Designing a minibinder against a Balneolaceae peroxiredoxin

The chemical problem at this site on a Balneolaceae peroxiredoxin is that its loops and helices mix greasy side chains with charged groups and polar backbone. A binder gains from shielding nonpolar surface from water, but pays for any polar group it buries without a partner.

The target sequence is: MSMNKGDRAPEFQLTDTNGDKVTLKEIQAQGQGDTILLFFPLAFSGVCTKEMCTVRDNMKLYNAFKATITAISVDSFFTLKEFKKANNINFTLLSDFNREASKTYGVLYEDYFGMKGVSKRSAFIISPEGKIKYAEVLEDSGQQPDFKAIQNILSGK

The starting minibinder, 86 residues long, is: GKMEEKLKELYKKAAKEAGKDADPLMEFFEAVYKYLEELSKDPKKQIELLEFTVELIKNVKSKWPEEMKEDMIFNFEYMIENLKKR

In silico complex, binder last:
């Protein structure tokens, strides 16, 4: 079952694009406000590319909210490193290669074009206290998260 | 060259396993990104490899839905555009 508003955000330790292990607490410590976790299916998808580039292009807004953005997929950290470089991504990407965070957040597809172990596109907002303020899990891999709703929550409205 | 021949081999394997096993497709994409890293000092060769990759996806038959193939092609074409802007 996926995470809901009010739940404690599950802790994780994932690999960043430098090959370093990074925890949720360490990511939260990078900022002074909310943390946004964006799970996405796979880096080779144009839909994922559009999503990440949309976030990249709005980083001034997220920085103004003092929010920390992190995106997560099951791709290897090497694949995510190249994906980040190729698209000039300016925020943290984490490899959930062993599907541990995707399982605990409840975002794995049972079947994604014949594949298992691929994460649903999803967005979670986590307070500095570690509680989930927003949870959106998309069954249709072609759809984008509701960024207007996300930005409204970040603004405190 | 050697990179193109390897990518062709990997993509044909992935296309043969379409709808059965995802691991060959993930291996193919990891190889593309690995070669782009190896070519990091030569954007012209990176673009040539990506163009080869797009043509490979267009011309090798598979059971993947056309929407999935179009999405893969869009991803690599977007990367080509970004490289041309540098």
């Amino acid at each position: 079952m996926s995470m809901n508003k009010g739940d404690r955000a599950p802790e994780f330790q994932l690999t960043d694009t430098n090959g370093d292990k990074v925890t949720l607490k360490e990511i939260q410590a990078q900022g002074q406000g909310d943390t946004i976790l964006l799970f996405f299916p796979l880096a080779f998808s144009g839909v994922c590319t559009k999503e990440m580039c949309t976030v990249r292009d709005n980083m001034k807004l997220y920085n103004a909210f003092k929010a920390t953005i992190t995106a997560i997929s099951v791709d290897s950290f090497f694949t995510l490193k190249e994906f980040k470089k190729a698209n000039n991504i300016n925020f943290t990407l984490l490899s959930d290669f062993n599907r541990e965070a995707s399982k605990t957040y409840g975002v794995l597809y049972e079947d994604y074009f014949g594949m298992k172990g691929v994460s649903k596109r999803s967005a979670f907002i986590i307070s500095p206290e570690g509680k989930i303020k927003y949870a959106e899990v998309l069954e249709d891999s072609g759809q984008q998260p509701d960024f207007k709703a996300i930005q409204n929550i970040l603004s405190g409205k | 060259g050697k990179m193109e021949e390897k990518l062709k081999e990997l993509y044909k394997k992935a296309a043969k396993e379409a709808g059965k096993d995802a691991d060959p497709l993930m291996e193919f994409f990891e190889a593309v990104y690995k070669y782009l890293e190896e070519l990091s000092k030569d954007p012209k060769k990176q673009i040539e490899l990506l163009e080869f990759t797009v043509e490979l996806i267009k011309n090798v038959k598979s059971k993947w839905p056309e929407e999935m193939k179009e999405d893969m092609i869009f991803n690599f074409e977007y990367m080509i555009e970004n490289l041309k802007k540098r």

All structures and outcomes here are computed, and none has been confirmed by experiment. Each step modifies the best design so far, which I call the template, and is judged against it. Substitutions are always in the binder.

Step 1 puts valine in place of Ala22, histidine in place of Leu36 and tyrosine in place of Asn75, and binding is presumably reduced. The first two sit in helix 2 and the third in helix 4. Neither the starting design nor this variant docks convincingly, so there are no contacts to explain the drop. The template stays.

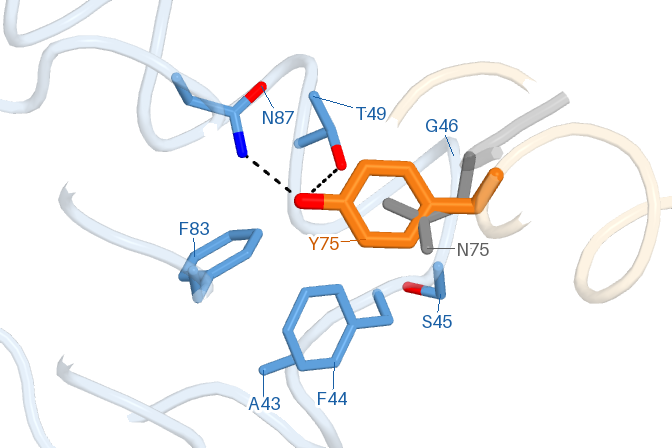
Tyrosine in place of Asn75 near target Ala43, Phe44 and Thr49, with the old side chain gray, the new one orange and target residues blue. The close-ups each come from a single predicted structure, whose polar contacts are dashed; the text follows the consensus of the predictions, so the two can differ.

In step 2, when you put arginine in place of loop residue Lys20, with tryptophan in place of Phe29 and leucine in place of Glu30 in helix 2, predicted affinity falls. The helix gains bulk and loses a charge, but the binder still has no reliable placement, so the cause is unclear. All three are dropped.

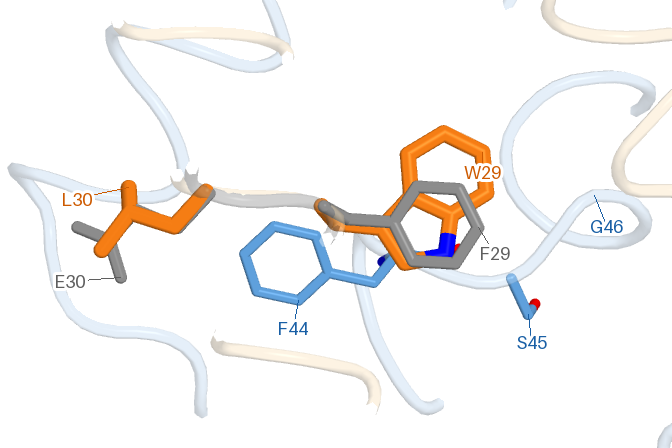
Leucine in place of Glu30 and tryptophan in place of Phe29 near target Phe44, Ser45 and Gly46, with the old binder laid onto the new pose.

Step 3 is arginine in place of Tyr78 in helix 4, and the predicted direction for binding is upward. The binder now takes a defined position, with Arg78 hydrogen bonding to target Asn87. Arginine carries several hydrogen bond donors on a long, flexible arm, which plausibly suits that amide better than a rigid phenol does. This becomes the template.

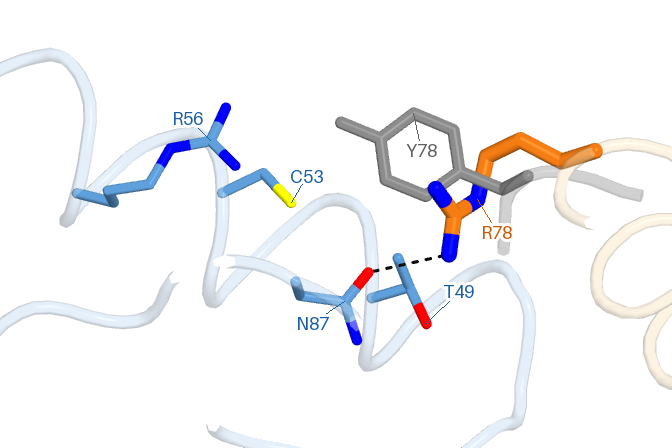
Arginine in place of Tyr78, with target Thr49, Cys53, Arg56 and Asn87.

In step 4, aspartate in place of Ala18, aspartate in place of Glu30 and phenylalanine in place of Met68 are together expected to improve binding. Loop position 18 only grazes target Gly114 either way. Glu30 hydrogen bonds to target Ser76 and leans on target Phe78, whereas the shorter Asp30 gives up the ring and bonds to both Ser76 and Thr79 of the target.

In helix 4, Met68 lies against target Phe113 and Met115. Phe68 keeps both and adds target Tyr112, a sensible fit for a ring among aromatic neighbours. Binder Asp71 also gains a backbone hydrogen bond with target Gly46. No single substitution can take the credit, and all three carry forward.

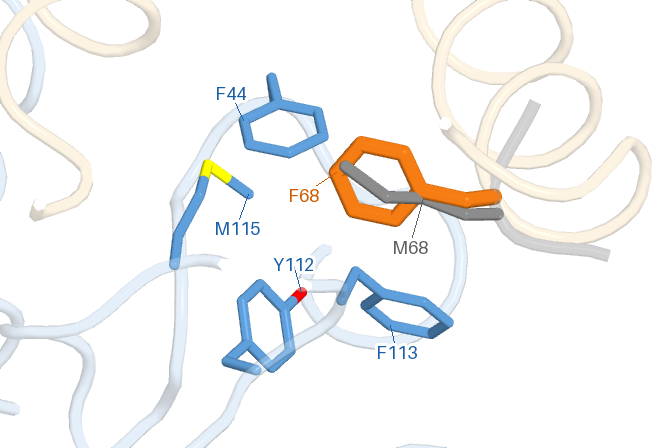
Phenylalanine in place of Met68, with target Phe44, Tyr112, Phe113 and Met115.

Step 5 applies tyrosine in place of Leu25, tyrosine in place of Phe29 and isoleucine in place of Phe68, and binding is presumably much reduced. In the template, Leu25 touches target Met115, Phe29 rests on target Phe44, and Phe68 meets target Tyr112, Phe113 and Met115. The variant has no dependable docking. Adding hydroxyls and removing a ring may spoil this nonpolar cluster, though the effects cannot be separated here. The template is kept.

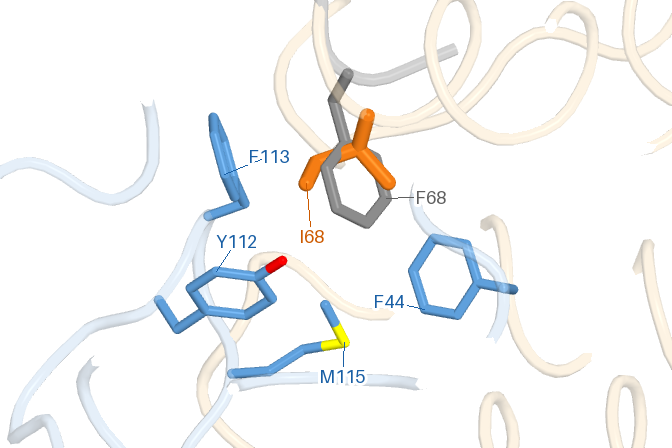
Isoleucine in place of Phe68, laid onto the earlier pose beside target Phe44, Tyr112, Phe113 and Met115.

In step 6, when you put valine in place of Met26 in helix 2, predicted affinity falls sharply. Methionine reaches a patch formed by target Leu42, Val74, Phe97 and Arg99, while with valine the binder no longer settles into a clear position. Being hydrophobic is apparently not enough, and a short, branched side chain probably cannot span this patch. Met26 stays.

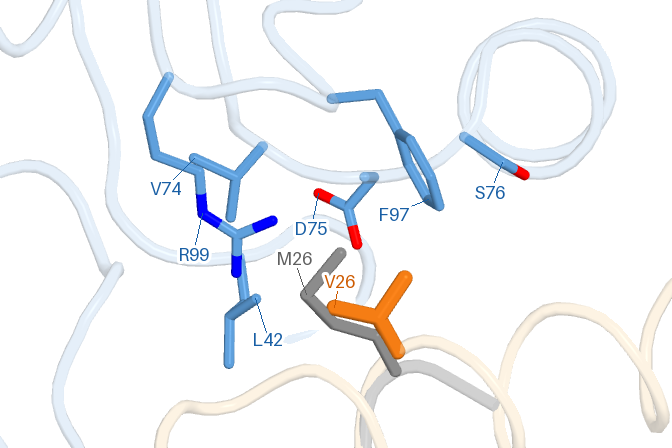
Valine in place of Met26, with target Leu42, Val74, Phe97 and Arg99.

Step 7 is tyrosine in place of Leu25 alone, and modelled binding heads steeply downward. Leucine sits against target Met115, but with tyrosine the whole placement becomes uncertain, perhaps because the ring is too large for the space. This substitution could account for step 5 by itself, although that does not clear the other two. Leu25 is retained.

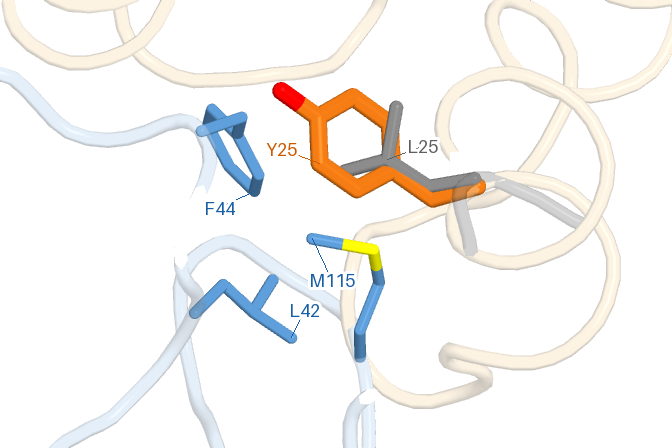
Tyrosine in place of Leu25, laid onto the earlier pose beside target Leu42, Phe44 and Met115.

In step 8, histidine in place of Asn75 is expected to weaken binding greatly. Asparagine touches target Phe44 and hydrogen bonds to its backbone and to target Thr49. Histidine contacts target Phe44 and Phe83 but makes neither bond. Binder Asp71 also loses its bonds to target Ser45 and the Val47 backbone, and binder Met26 leaves target Phe97. My inference is that a compact amide fits where a ring cannot, which is consistent with the tyrosine in step 1. Asn75 stays.

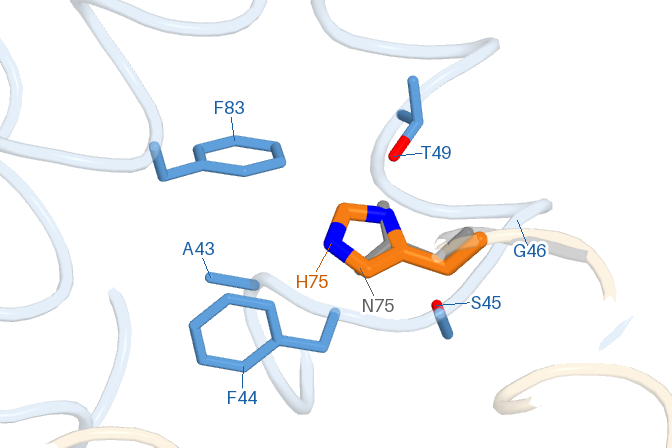
Histidine in place of Asn75, with target Phe44, Ser45, Thr49 and Phe83.

With glycine in place of Asp21 and asparagine in place of Met26 in step 9, binding is presumably reduced. Loop residue Asp21 rests against target Lys116, while glycine only brushes target Met115 and Lys116. Asn26 skims target Leu42, Val74 and Asp75 instead of filling methionine's patch. Binder Lys20 loses its backbone bond to target Lys116, and binder Asn75 its packing against target Phe44. Lost reach at position 26 would fit both this result and step 6, but the glycine may contribute. Neither is kept.

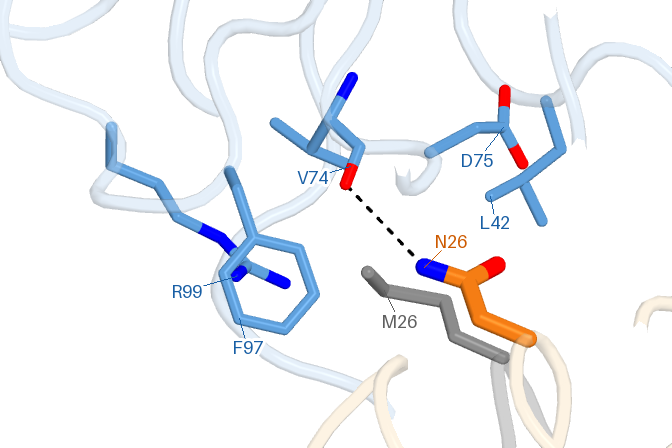
Asparagine in place of Met26, with target Leu42, Val74, Asp75, Phe97 and Arg99.

In step 10, when you put glutamine in place of Ala31 and tyrosine in place of Phe74, predicted affinity rises sharply. Position 31 in helix 2 makes no lasting target contact in either form. In helix 4, Phe74 touches only target Gly46, whereas Tyr74 also lies against target Thr49 and Lys50. Nearby, binder Asn75 shifts its packing from target Phe44 to Thr49 and gains a hydrogen bond to the target's Ala43 backbone. A polar-tipped ring plausibly suits threonine and lysine neighbours, but glutamine could help indirectly, and neither is tested alone. Both enter the template.

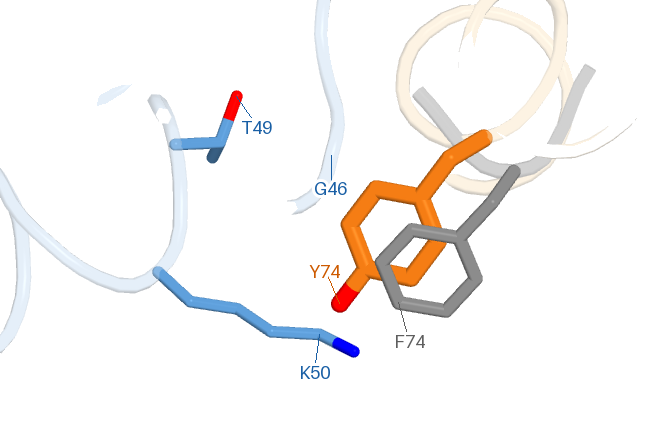
Tyrosine in place of Phe74, with target Gly46, Thr49 and Lys50.

Step 11 is alanine in place of Asp18 with asparagine in place of Lys41, and predicted binding stays about level. Both sit in loops. Asp18 grazes target Gly114, Ala18 grazes target Phe113 through Met115, and position 41 has no persistent contact before or after. Binder Gly19 loses its backbone bond to target Gly114 at little apparent cost. The template is unchanged.

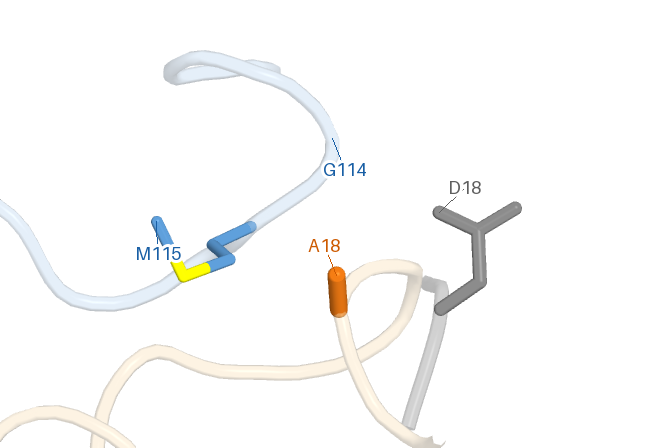
Alanine in place of Asp18, with target Gly114 and Met115.

In step 12, isoleucine in place of Phe29, arginine in place of Asp71 and leucine in place of Tyr74 are expected to weaken binding severely. In the template, Asp71 hydrogen bonds to target Ser45 and the backbone of target Gly46 and Val47. Those residues begin a helix, where a small acid is generally welcome and a long cation would probably fit poorly. The variant also removes the rings that meet target Phe44 and target Gly46, Thr49 and Lys50. No credible complex forms, any of the three could be responsible, and all are discarded.

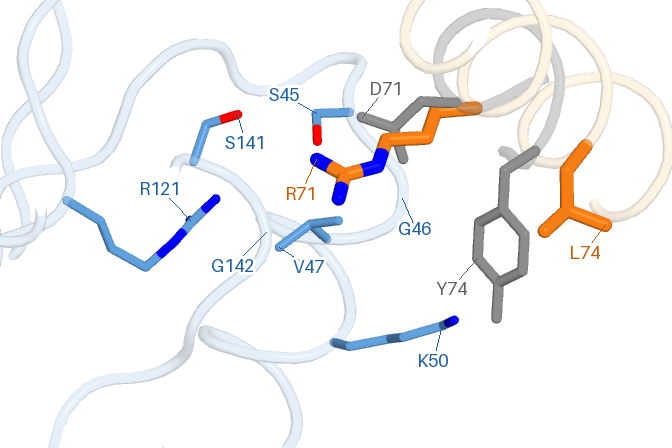
Arginine in place of Asp71 and leucine in place of Tyr74, laid onto the earlier pose beside target Ser45, Gly46, Val47 and Lys50.

With alanine in place of Asp18 and glutamate in place of Asp23 in step 13, binding is presumably reduced. Position 18 again makes only glancing contact. Asp23 in helix 2 forms a salt bridge with target Arg99, whereas the longer glutamate merely brushes target Phe97 and Arg99. Binder Asp21 takes over the bridge but leaves target Lys116, and binder Met26 loses contact with target Arg99. This suggests that the placement of the charge matters as well as its sign. The template stands.

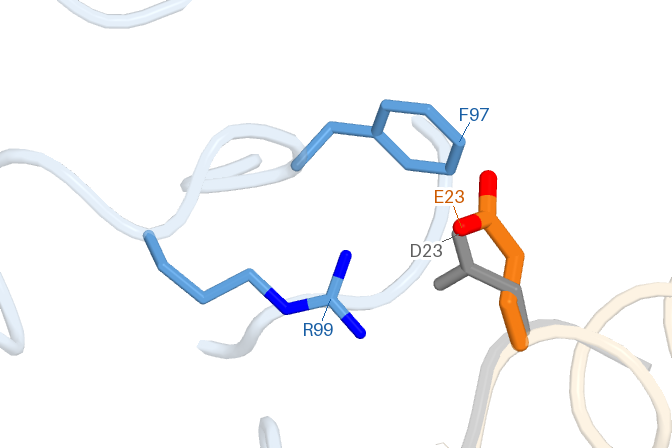
Glutamate in place of Asp23, with target Phe97 and Arg99.

In step 14, when you put only alanine in place of Asp18, predicted affinity holds. A light touch on target Gly114 becomes a light touch on target Phe113 through Met115, and the backbone bond from binder Gly19 disappears again. That points to Glu23 as the likely liability in step 13. With nothing gained, Asp18 remains.

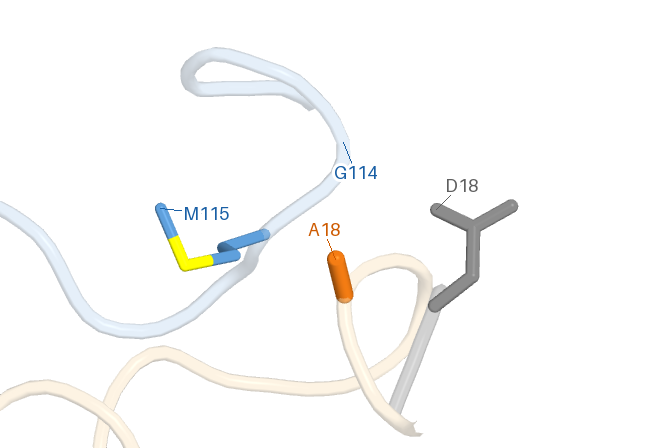
Alanine in place of Asp18, beside target Gly114 and Met115.

Step 15 is phenylalanine in place of Leu25, arginine in place of Pro65 and glutamine in place of Met72, and the predicted direction is steeply downward. In the template, Leu25 contacts target Phe44 and Met115, loop residue Pro65 lies on target Phe113, and Met72 in helix 4 meets target Phe44. The variant cannot be placed reliably. A ring at position 25 may crowd the interface, as suspected for tyrosine, while the other two bring polar groups to nonpolar contacts. None carries forward.

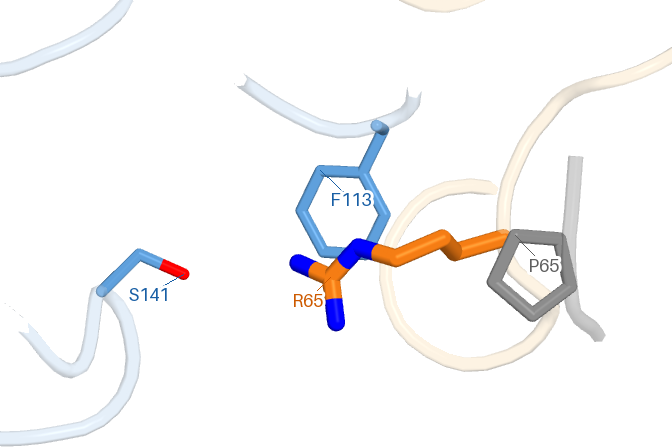
Arginine in place of Pro65, laid onto the earlier pose beside target Phe113 and Ser141.

In step 16, methionine in place of Gly19 and valine in place of Met79 are expected to weaken binding greatly. In the loop, Met19 keeps glycine's backbone bond to target Gly114 and adds packing against target Asp111 and Gly114. In helix 4, Val79 loses methionine's faint contact with target Ala86. These local changes explain little, but binder Tyr74 also leaves target Lys50, and binder Asn75 loses its bond to target Ala43 and its packing against target Thr49. Either substitution might shift how helix 4 sits. The template is kept.

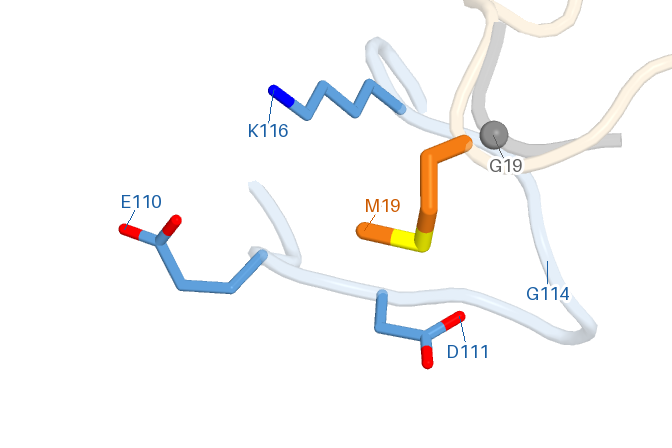
Methionine in place of Gly19, with target Glu110, Asp111, Gly114 and Lys116.

The best design overall is the one from step 10, carrying Asp18, Asp30, Gln31, Phe68, Tyr74 and Arg78. It is predicted to bind far better than the start, with a confidently modelled interface.

Its sequence is: GKMEEKLKELYKKAAKEDGKDADPLMEFFDQVYKYLEELSKDPKKQIELLEFTVELIKNVKSKWPEEFKEDMIYNFERMIENLKKR

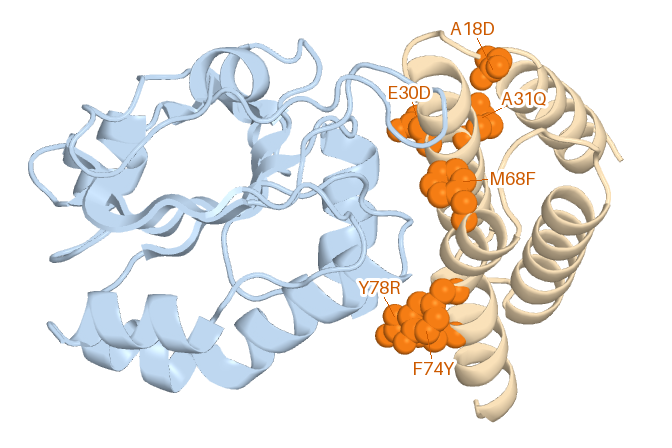
The whole final complex, with the target pale blue, the binder pale orange and side chains that differ from the start as orange spheres.

For this target, the predictions favor a closely fitted nonpolar core. Binder Leu25, Phe29, Phe68 and Met72 gather around target Phe44, while binder Trp64, Pro65 and Phe68 cover target Phe113. Position 25 does best with leucine, and position 26 with a long, flexible, nonpolar side chain that reaches target Leu42, Val74 and Phe97.

Around that core, they favor precisely placed polar groups. Binder Asp71 and Asn75 supply small hydrogen bonding side chains to the target stretch from Ala43 to Thr49, supported by binder Tyr74 against target Lys50 and binder Arg78 reaching target Asn87. On helix 2, short acids at positions 23 and 30 pair with target Arg99 and with target Ser76 and Thr79, respectively, and the binder backbone at positions 20 and 22 bonds to target Lys116. Position 18 accepts alanine or aspartate.

The predictions argue against rings at binder positions 25 and 75, shorter side chains at 26 and a longer acid at 23. Reversing the charge at 71, adding polarity at 65 and 72, and altering 19 and 79 also look risky, though that evidence comes only from combined substitutions.